The target is a DUF433 domain-containing protein from Phaeodactylibacter sp.

Target sequence: MVNTLDSRIVVDENITSGKARIADTRITVKAIAIRHELLGHSAEEIASDYGLSLADIYTALAYYYTYKGEIEASIKEEEVLVQKLKKEIPSKLK

Starting nanobody, numbered sequentially along the chain: QVQLVESGGGSVQAGGSLRLSCAASGSTRNIYIMGWFRQAPGKEREGVAALDTVRGDTYYADSVKGRFTVSLDNAKNTVYLQMNSLKPEDTALYYCAALVFNPDPSAPSDWDIYWGQGTQVTVSA

Structure prediction before any mutation:
Amino acid sequence: MVNTLDSRIVVDENITSGKARIADTRITVKAIAIRHELLGHSAEEIASDYGLSLADIYTALAYYYTYKGEIEASIKEEEVLVQKLKKEIPSKLK
Amino acid sequence: QVQLVESGGGSVQAGGSLRLSCAASGSTRNIYIMGWFRQAPGKEREGVAALDTVRGDTYYADSVKGRFTVSLDNAKNTVYLQMNSLKPEDTALYYCAALVFNPDPSAPSDWDIYWGQGTQVTVSA
């Protein structure tokens, strides 16, 4: 059997609420995408911090770009808090 | 975990200027946005200005546009609020806040918000 790089991305409804993750970890594609795309962390830094290979990081990012709409919707839900910080928003910020 | 320490508050006459500082320490590589909020007595806390620490984009409340400027010193992990043409209605306790990525895979949210203790600004007529 030849393992493809996408075998490192798994989805299981019982783990991380069904979010795509690196196999054998709880590290989600979303978390990797936030660090790389929003925070500007390098793939090397992310790999080192999580104890993952560069291949894992780039496989997660490839998955992110392949399924970007679903993952970006999840990021946008948390971005409500970000928008409250970016704007003069009434007392809804907790 | 991030700690925020504000400084630079004080008393000034209307038309004057003050510069607030917010120094961040701890897990500062995970900071995404830093911002300034204020709360006057008997009023709700309101956002004043914010800065995306990665891209440098800035955001302002309409009431302070053209008078206040937010900026970042990356080397010191410090955000500044330059307040010019101050008015009595700018009198408030000013808070620094940071939106920080939570790297813990088991956390229920990817983001945490941290607050400073606040610094008082008083503008007399």

All structures and binding outcomes here are computed predictions, and none is an experimental measurement.

## Candidate 1

What happens with tyrosine in place of the binder's Asp110, in CDR3?

Prediction: Predicted binding is stronger. Asp110 forms a salt bridge with the target's Lys30 and rests on Ile34, but it also puts a negative charge near Glu78. Tyrosine hydrogen-bonds to the target's Thr28 and lies against Lys30, Ala31 and Ile34. The broader contact and the relief from repulsion probably outweigh the lost salt bridge. This becomes the working design.

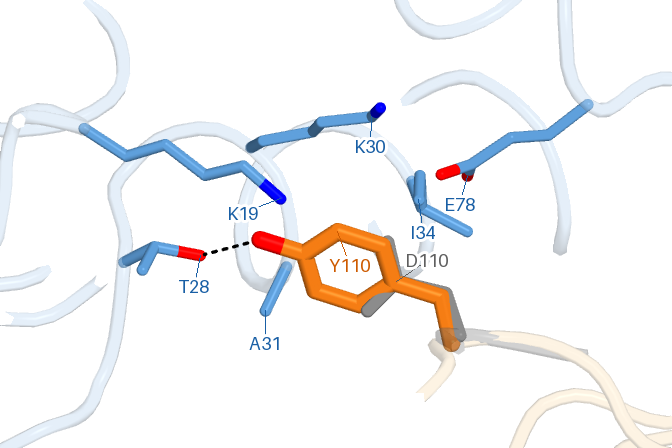
Tyrosine in place of Asp110, with the old side chain in gray, the new one in orange and target residues, including Thr28, Lys30, Ile34 and Glu78, in blue. These views use one predicted model apiece and draw its polar contacts as dashes; only those that persist from model to model count as bonds in the text.

## Candidate 2

How does the binder fare with serine in place of Asn30, lysine in place of Tyr59 and alanine in place of Pro105?

Prediction: Predicted binding is much weaker. Pro105 sits against the target's Arg26 and Ile27, while alanine reaches only Arg26. Serine loses a faint contact with the target's Leu39 and His41, and neither residue at binder position 59 engages steadily. Losing proline's ring may cost both packing and loop rigidity, but the pose shifts and the three effects cannot be separated. The working design stays.

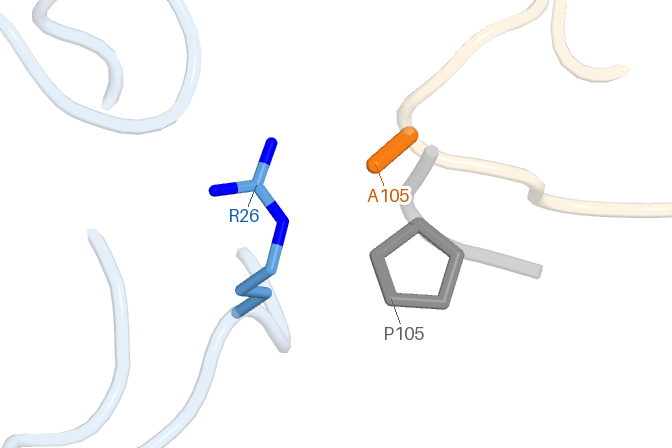
Alanine in place of Pro105 beside the target's Arg26, with the old binder laid onto the new pose.

## Candidate 3

What about valine in place of Thr53, serine in place of Pro108 and serine in place of Asp112?

Prediction: Predicted binding is essentially unchanged. None of these binder positions holds a steady contact before or after. The binder moves, gaining a backbone hydrogen bond from its Gly47 to the target's Glu88 and a contact from its Tyr60 to Leu93, with no evident benefit. The mutations are not kept.

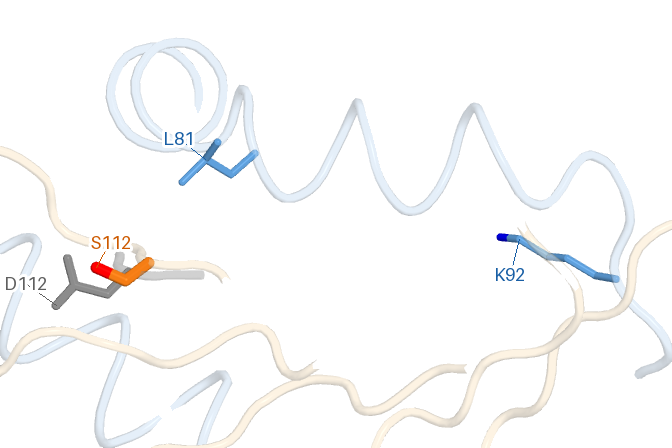
Serine in place of Asp112, with the target's Leu81 and Lys92.

## Candidate 4

Does threonine in place of Ile31, in CDR1, make a difference?

Prediction: The swap leaves predicted binding about the same. The pose shifts, but both side chains only graze the target's Leu39, so a smaller, more polar residue probably has little to lose here. Ile31 stays.

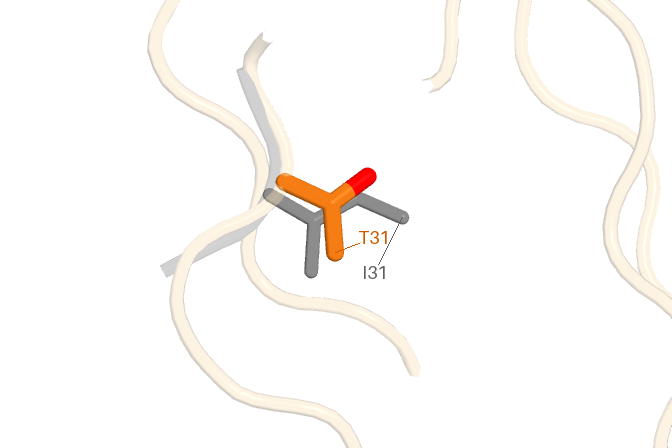
Threonine in place of Ile31, with no target residue near enough to draw.

## Candidate 5

What follows from aspartate in place of Arg55, phenylalanine in place of Pro103 and isoleucine in place of Tyr110?

Prediction: Predicted binding is sharply reduced. Arg55 hydrogen-bonds to the backbone of the target's Glu37 and Leu38, which aspartate, short and unable to donate such bonds, does not replace. Phenylalanine presses on the target's Arg35 and Tyr50, but Pro103's backbone hydrogen bond to Tyr50 is gone. Isoleucine keeps the target's Lys30 and Ile34 while losing Thr28 and Ala31. With the pose shifting and hydrogen bonds lost at every mutated site, no single cause stands out. All three are dropped.

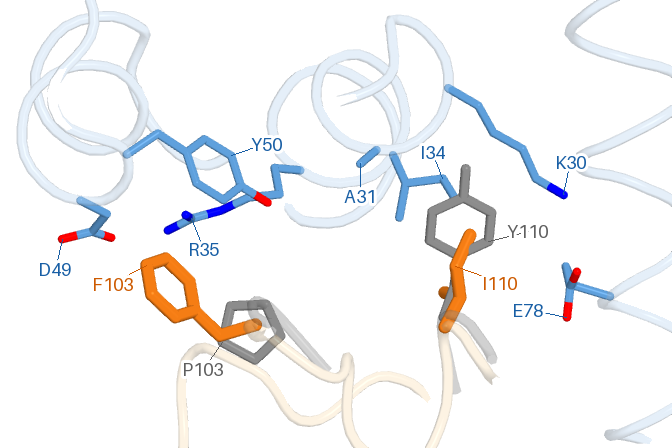
Isoleucine in place of Tyr110 and phenylalanine in place of Pro103, near the target's Lys30, Ile34, Arg35 and Tyr50.

## Candidate 6

What comes of lysine in place of Asp52, tyrosine in place of Ser106 and serine in place of Asp112?

Prediction: Predicted binding is improved. None of the old residues has a steady partner. In a shifted pose, the binder's Lys52 forms a salt bridge with the target's Glu79, and Tyr106 lies against Arg26, whose long side chain offers a good surface for an aromatic ring. Ser112 stays out of contact. Either new interaction could contribute, as could shedding two negative charges against a site with several glutamates. All three mutations enter the working design.

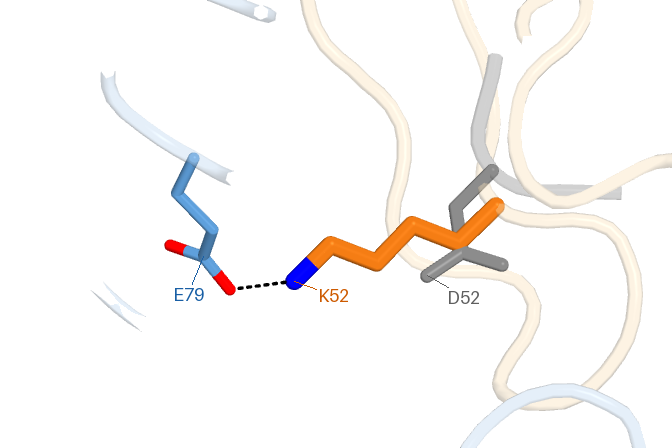
Lysine in place of Asp52, with the target's Glu79.

## Candidate 7

How do asparagine in place of Tyr32, phenylalanine in place of Leu99 and histidine in place of Phe101 play out?

Prediction: There is no appreciable change in predicted binding. Asparagine keeps the target's Leu38, loses Leu39 and hydrogen-bonds to Glu79. Leu99 only brushes the target's Val82, whereas phenylalanine covers Glu78 through Leu81. Histidine retains Phe101's contacts with the target's Ile34, Arg35 and Leu39, but not Ala31. The shifted pose also brings the binder's Ile33 and Phe37 onto the target's Leu81. Gains and losses may cancel, and the working design stands.

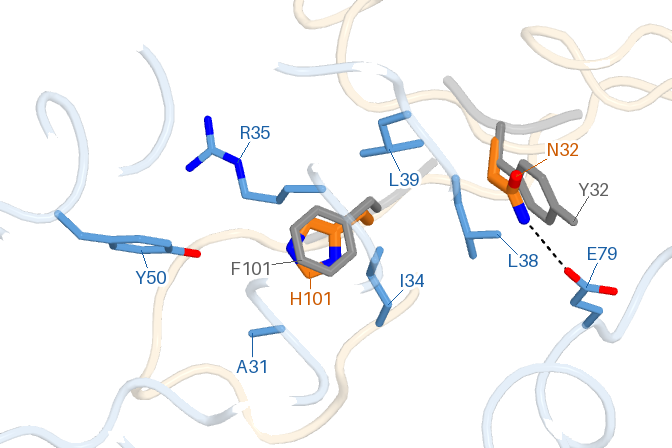
Histidine in place of Phe101 and asparagine in place of Tyr32, among the target's Ile34, Arg35, Leu38, Leu39 and Glu79.

## Candidate 8

What is the effect of arginine in place of Ile31, arginine in place of Tyr32 and isoleucine in place of Val54?

Prediction: Predicted binding is weaker. Arg31 barely reaches the target's Leu39, and Arg32 takes over tyrosine's contacts with Leu38 and Leu39. Ile54 touches only Leu39, where valine touches both leucines. The pose shifts, adding some packing elsewhere but bringing the binder's Arg29 near the target's Arg35. That repulsion and the extra charge beside a hydrophobic patch are plausible costs. The candidate is set aside.

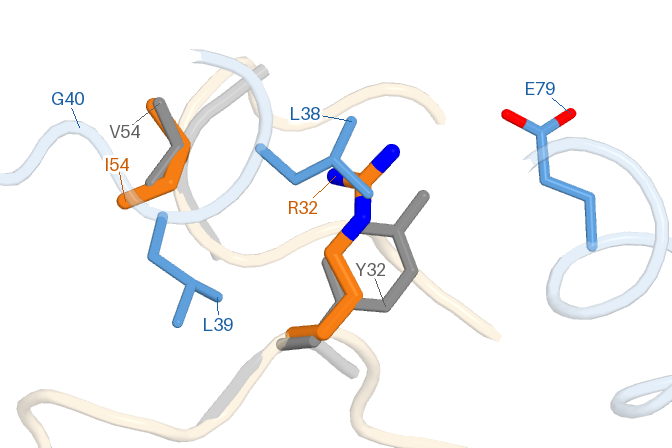
Arginine in place of Tyr32 and isoleucine in place of Val54, near the target's Leu38 and Leu39.

## Candidate 9

What happens with asparagine in place of Arg29, aspartate in place of Tyr32 and aspartate in place of Val54?

Prediction: Predicted binding is far weaker, and no reliable pose emerges. In the working design, Arg29 makes a backbone hydrogen bond with the target's His41 and a salt bridge with Glu45, while Tyr32 and Val54 cover Leu38 and Leu39. Asparagine cannot form that salt bridge, and aspartates are costly to bury against leucines. These are likely reasons, though the new contacts are unknown. Nothing is carried forward.

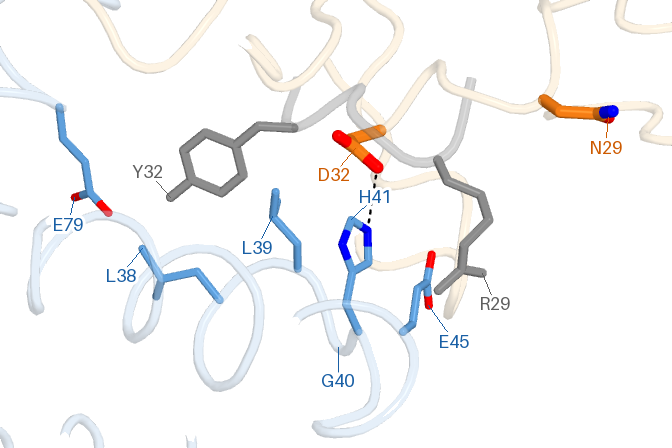
Aspartate in place of Tyr32 and asparagine in place of Arg29, with the target's Leu38, Leu39, His41 and Glu45.

## Candidate 10

What does valine in place of Thr53 do on its own?

Prediction: Predicted binding holds steady. The two side chains are similar in shape and neither has a lasting target contact, so threonine's hydroxyl seems to matter little. Thr53 remains.

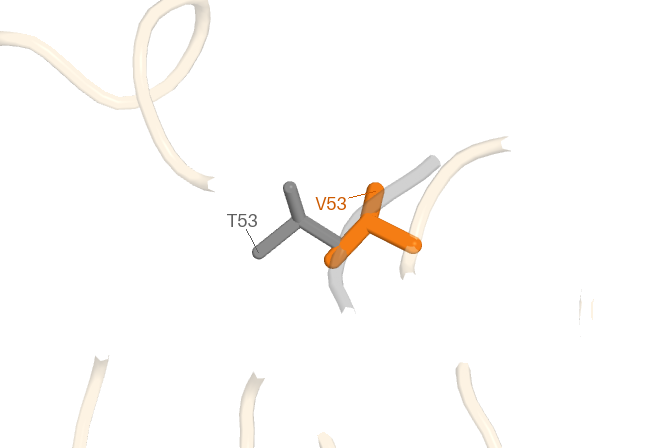
Valine in place of Thr53, with no target residue within drawing range.

## Candidate 11

How does the binder respond to threonine in place of Tyr32, glutamine in place of Lys52 and glutamine in place of Tyr110?

Prediction: This combination gives stronger predicted binding. Threonine keeps the target's Leu39 but releases Leu38. Gln52 trades the Glu79 salt bridge for packing against that leucine and a hydrogen bond to its backbone. Gln110 gives up all of tyrosine's steady contacts, though it does not restore the original negative charge.

As the pose shifts, the binder's Arg55 also settles on Leu38, and its framework Phe37 meets the target's Leu81 and Lys84. A better overall fit may repay the losses, but no one mutation can take the credit. This is the new working design.

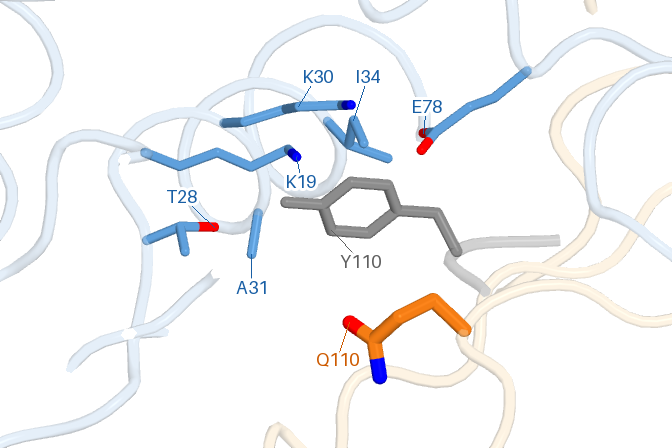
Glutamine in place of Tyr110, near the target's Thr28, Lys30, Ala31 and Ile34.

## Candidate 12

What about phenylalanine in place of each of Tyr59, Leu99 and Trp111?

Prediction: Predicted binding is greatly reduced. Binder position 59 loses the target's Val82, and position 99 leaves Glu79 and Leu81 for Gln83. Phe111 keeps the target's Ile34 and Glu78 and adds Glu79 and Val82, but lacks the ring NH with which tryptophan can hydrogen-bond to Glu78. The binder's Ile33, Phe37 and Ala97 also lose contacts as the pose moves, suggesting a poorer fit along this target helix. The working design is retained.

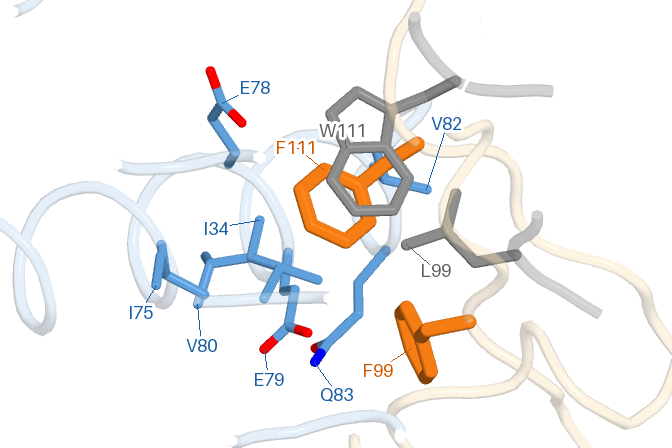
Phenylalanine in place of both Trp111 and Leu99, near the target's Ile34, Glu78, Glu79, Val82 and Gln83.

## Candidate 13

What does aspartate in place of Ile113, in CDR3, do?

Prediction: The mutation weakens predicted binding. Ile113 nestles against the target's Val80 and Leu81, while aspartate makes no steady contact. The pose shifts, the binder's Phe37 and Ala97 both lose Leu81, and Phe37 also loses Lys84. Isoleucine appears to support a hydrophobic cluster that a short, charged side chain cannot, and it stays.

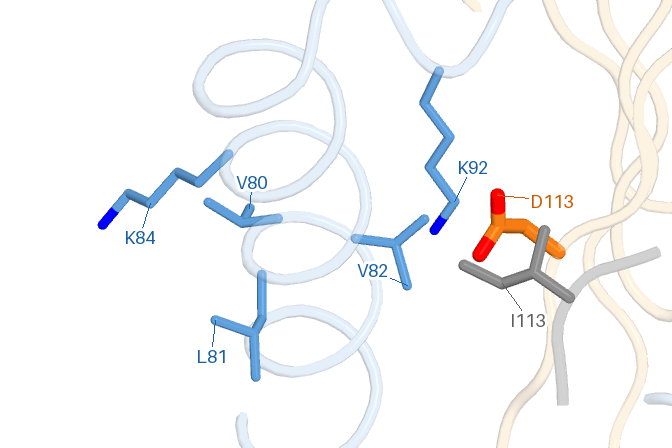
Aspartate in place of Ile113, with the target's Val80, Leu81 and Lys84.

## Candidate 14

What results from phenylalanine in place of Ile31, alanine in place of Tyr59 and asparagine in place of Ala98?

Prediction: Predicted binding is much weaker, with no dependable pose to inspect. In the working design, Tyr59 rests on the target's Val82, while Ile31 and Ala98 only skim Leu39 and Leu81, respectively. Alanine may be too short to replace tyrosine, and asparagine may disturb the base of CDR3, but the contacts do not settle the cause. None is adopted.

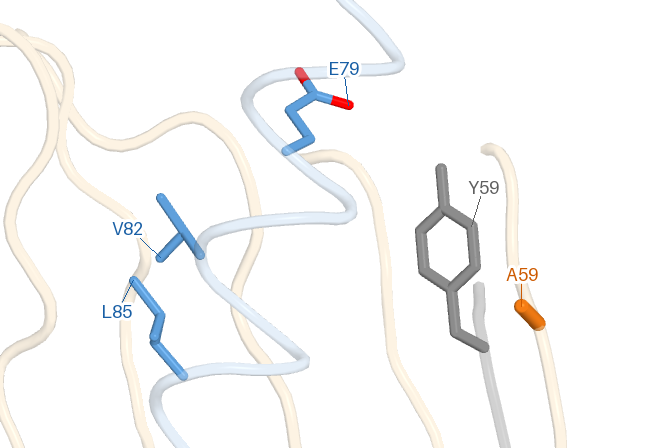
Alanine in place of Tyr59, with the target's Glu79, Val82 and Leu85.

## Candidate 15

How do serine in place of Thr32, valine in place of Ala50 and valine in place of Arg55 fare?

Prediction: Together they leave predicted binding far weaker. Arg55 lies on the target's Leu38, hydrogen-bonds to Tyr64 and pairs with Glu72, despite the nearby positive charge of Lys68. Valine does none of this. Serine loosens the contact with the target's Leu39, and Val50 swaps a light touch on Leu85 for one on Ile89. The shifted pose also costs the binder's Phe37 its packing and Gln52 its hydrogen bond. Losing arginine is a likely contributor, though it is not tested alone. The working design stays.

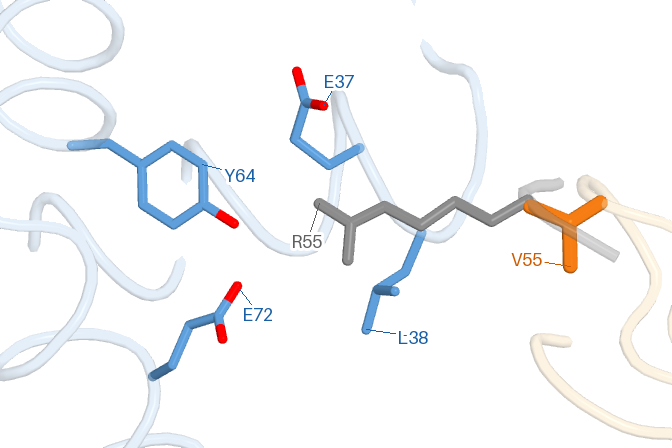
Valine in place of Arg55, with the target's Glu37, Leu38, Tyr64 and Glu72.

## Candidate 16

What follows from leucine in place of Val54, valine in place of Tyr59 and histidine in place of Trp111?

Prediction: Predicted binding is effectively unchanged. Leu54 keeps the target's Leu38 and exchanges Leu39 for Gly40. Val59 meets the target's Leu85 instead of Val82. His111 still lies against the target's Glu78 but loses the hydrogen bond and the Ile34 contact. Each position keeps some packing, which may explain the tolerance, and tryptophan's hydrogen bond appears dispensable in this combination. The mutations are not kept.

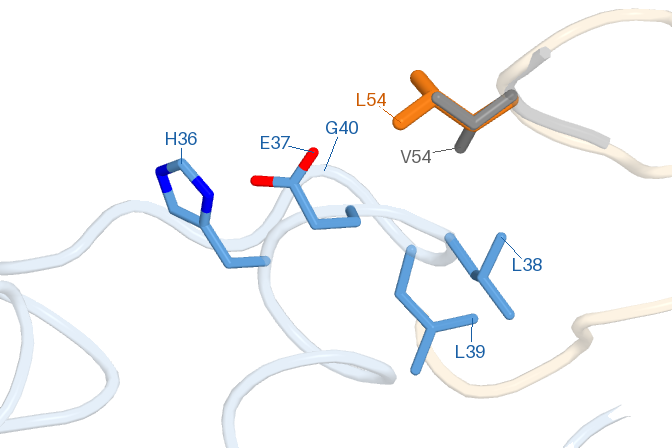
Leucine in place of Val54, near the target's Leu38, Leu39 and Gly40.

## Candidate 17

What happens with proline in place of Thr53, tyrosine in place of Pro105 and valine in place of Tyr106?

Prediction: A large reduction in predicted binding follows. Pro53 loses a faint contact with the target's Leu38. Tyr105 keeps proline's partners, the target's Arg26 and Ile27, but Val106 no longer holds Arg26. In the shifted pose, the binder's Val54 gains the target's Gly40, while Phe37 loses Lys84 and Ala97 loses Leu81. Adding one proline and removing another could reshape both loops, compounding the lost packing. The working design is kept.

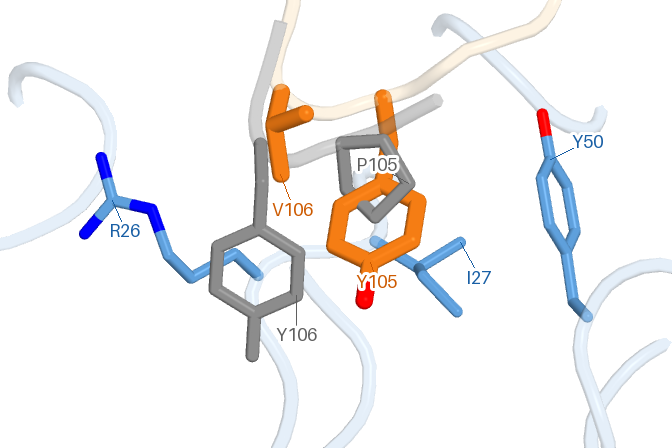
Tyrosine in place of Pro105 and valine in place of Tyr106, near the target's Arg26, Ile27 and Tyr50.

## The final design

The best design overall is candidate 11, with a confidently modelled interface and far stronger predicted binding than the start. It has threonine in place of Tyr32, glutamine in place of Asp52, tyrosine in place of Ser106, glutamine in place of Asp110 and serine in place of Asp112.

Final sequence: QVQLVESGGGSVQAGGSLRLSCAASGSTRNITIMGWFRQAPGKEREGVAALQTVRGDTYYADSVKGRFTVSLDNAKNTVYLQMNSLKPEDTALYYCAALVFNPDPYAPSQWSIYWGQGTQVTVSA

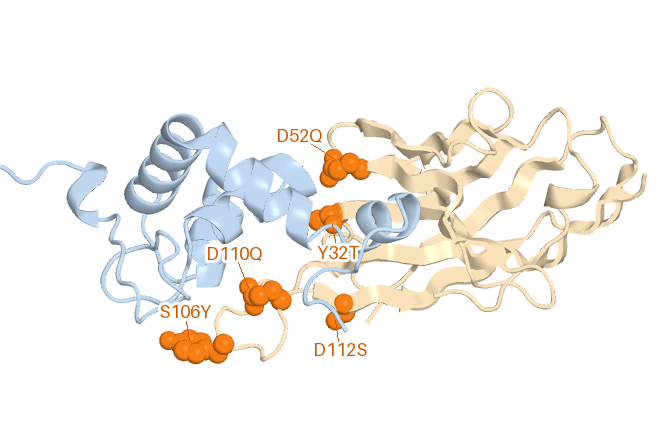
The whole final complex, with the target in pale blue, the binder in pale orange and side chains that differ from the start as orange spheres.

## What this target wants

The predictions favor uncharged packing over two hydrophobic areas. Around the target's Ile34, Leu38 and Leu39, the binder supplies aromatic Phe101 and Trp111, compact Thr32 and Val54, and Gln52, whose amide suits Leu38's backbone. Around the target's Val80, Leu81 and Val82, it supplies Ile33, Phe37, Tyr59, Ala97, Leu99 and Ile113. The clearest evidence there is for a hydrophobic residue at binder position 113.

Around those areas, the predictions favor long, positive side chains, with the binder's Arg29 reaching the target's Glu45 and Arg55 reaching Tyr64 and Glu72. They also favor keeping the binder's Pro103, Pro105 and Tyr106 against the target's Tyr50, Ile27 and Arg26. These preferences rest on combined mutations and are less certain. Binder position 110 seems better uncharged, but needs no steady contact.

The models argue against aspartate facing the hydrophobic patches, extra arginines beside the target's Leu38 and Leu39, and changes that pull the binder away from Leu81. Modest swaps such as threonine at binder position 31 or valine at 53 are tolerated but bring no predicted gain.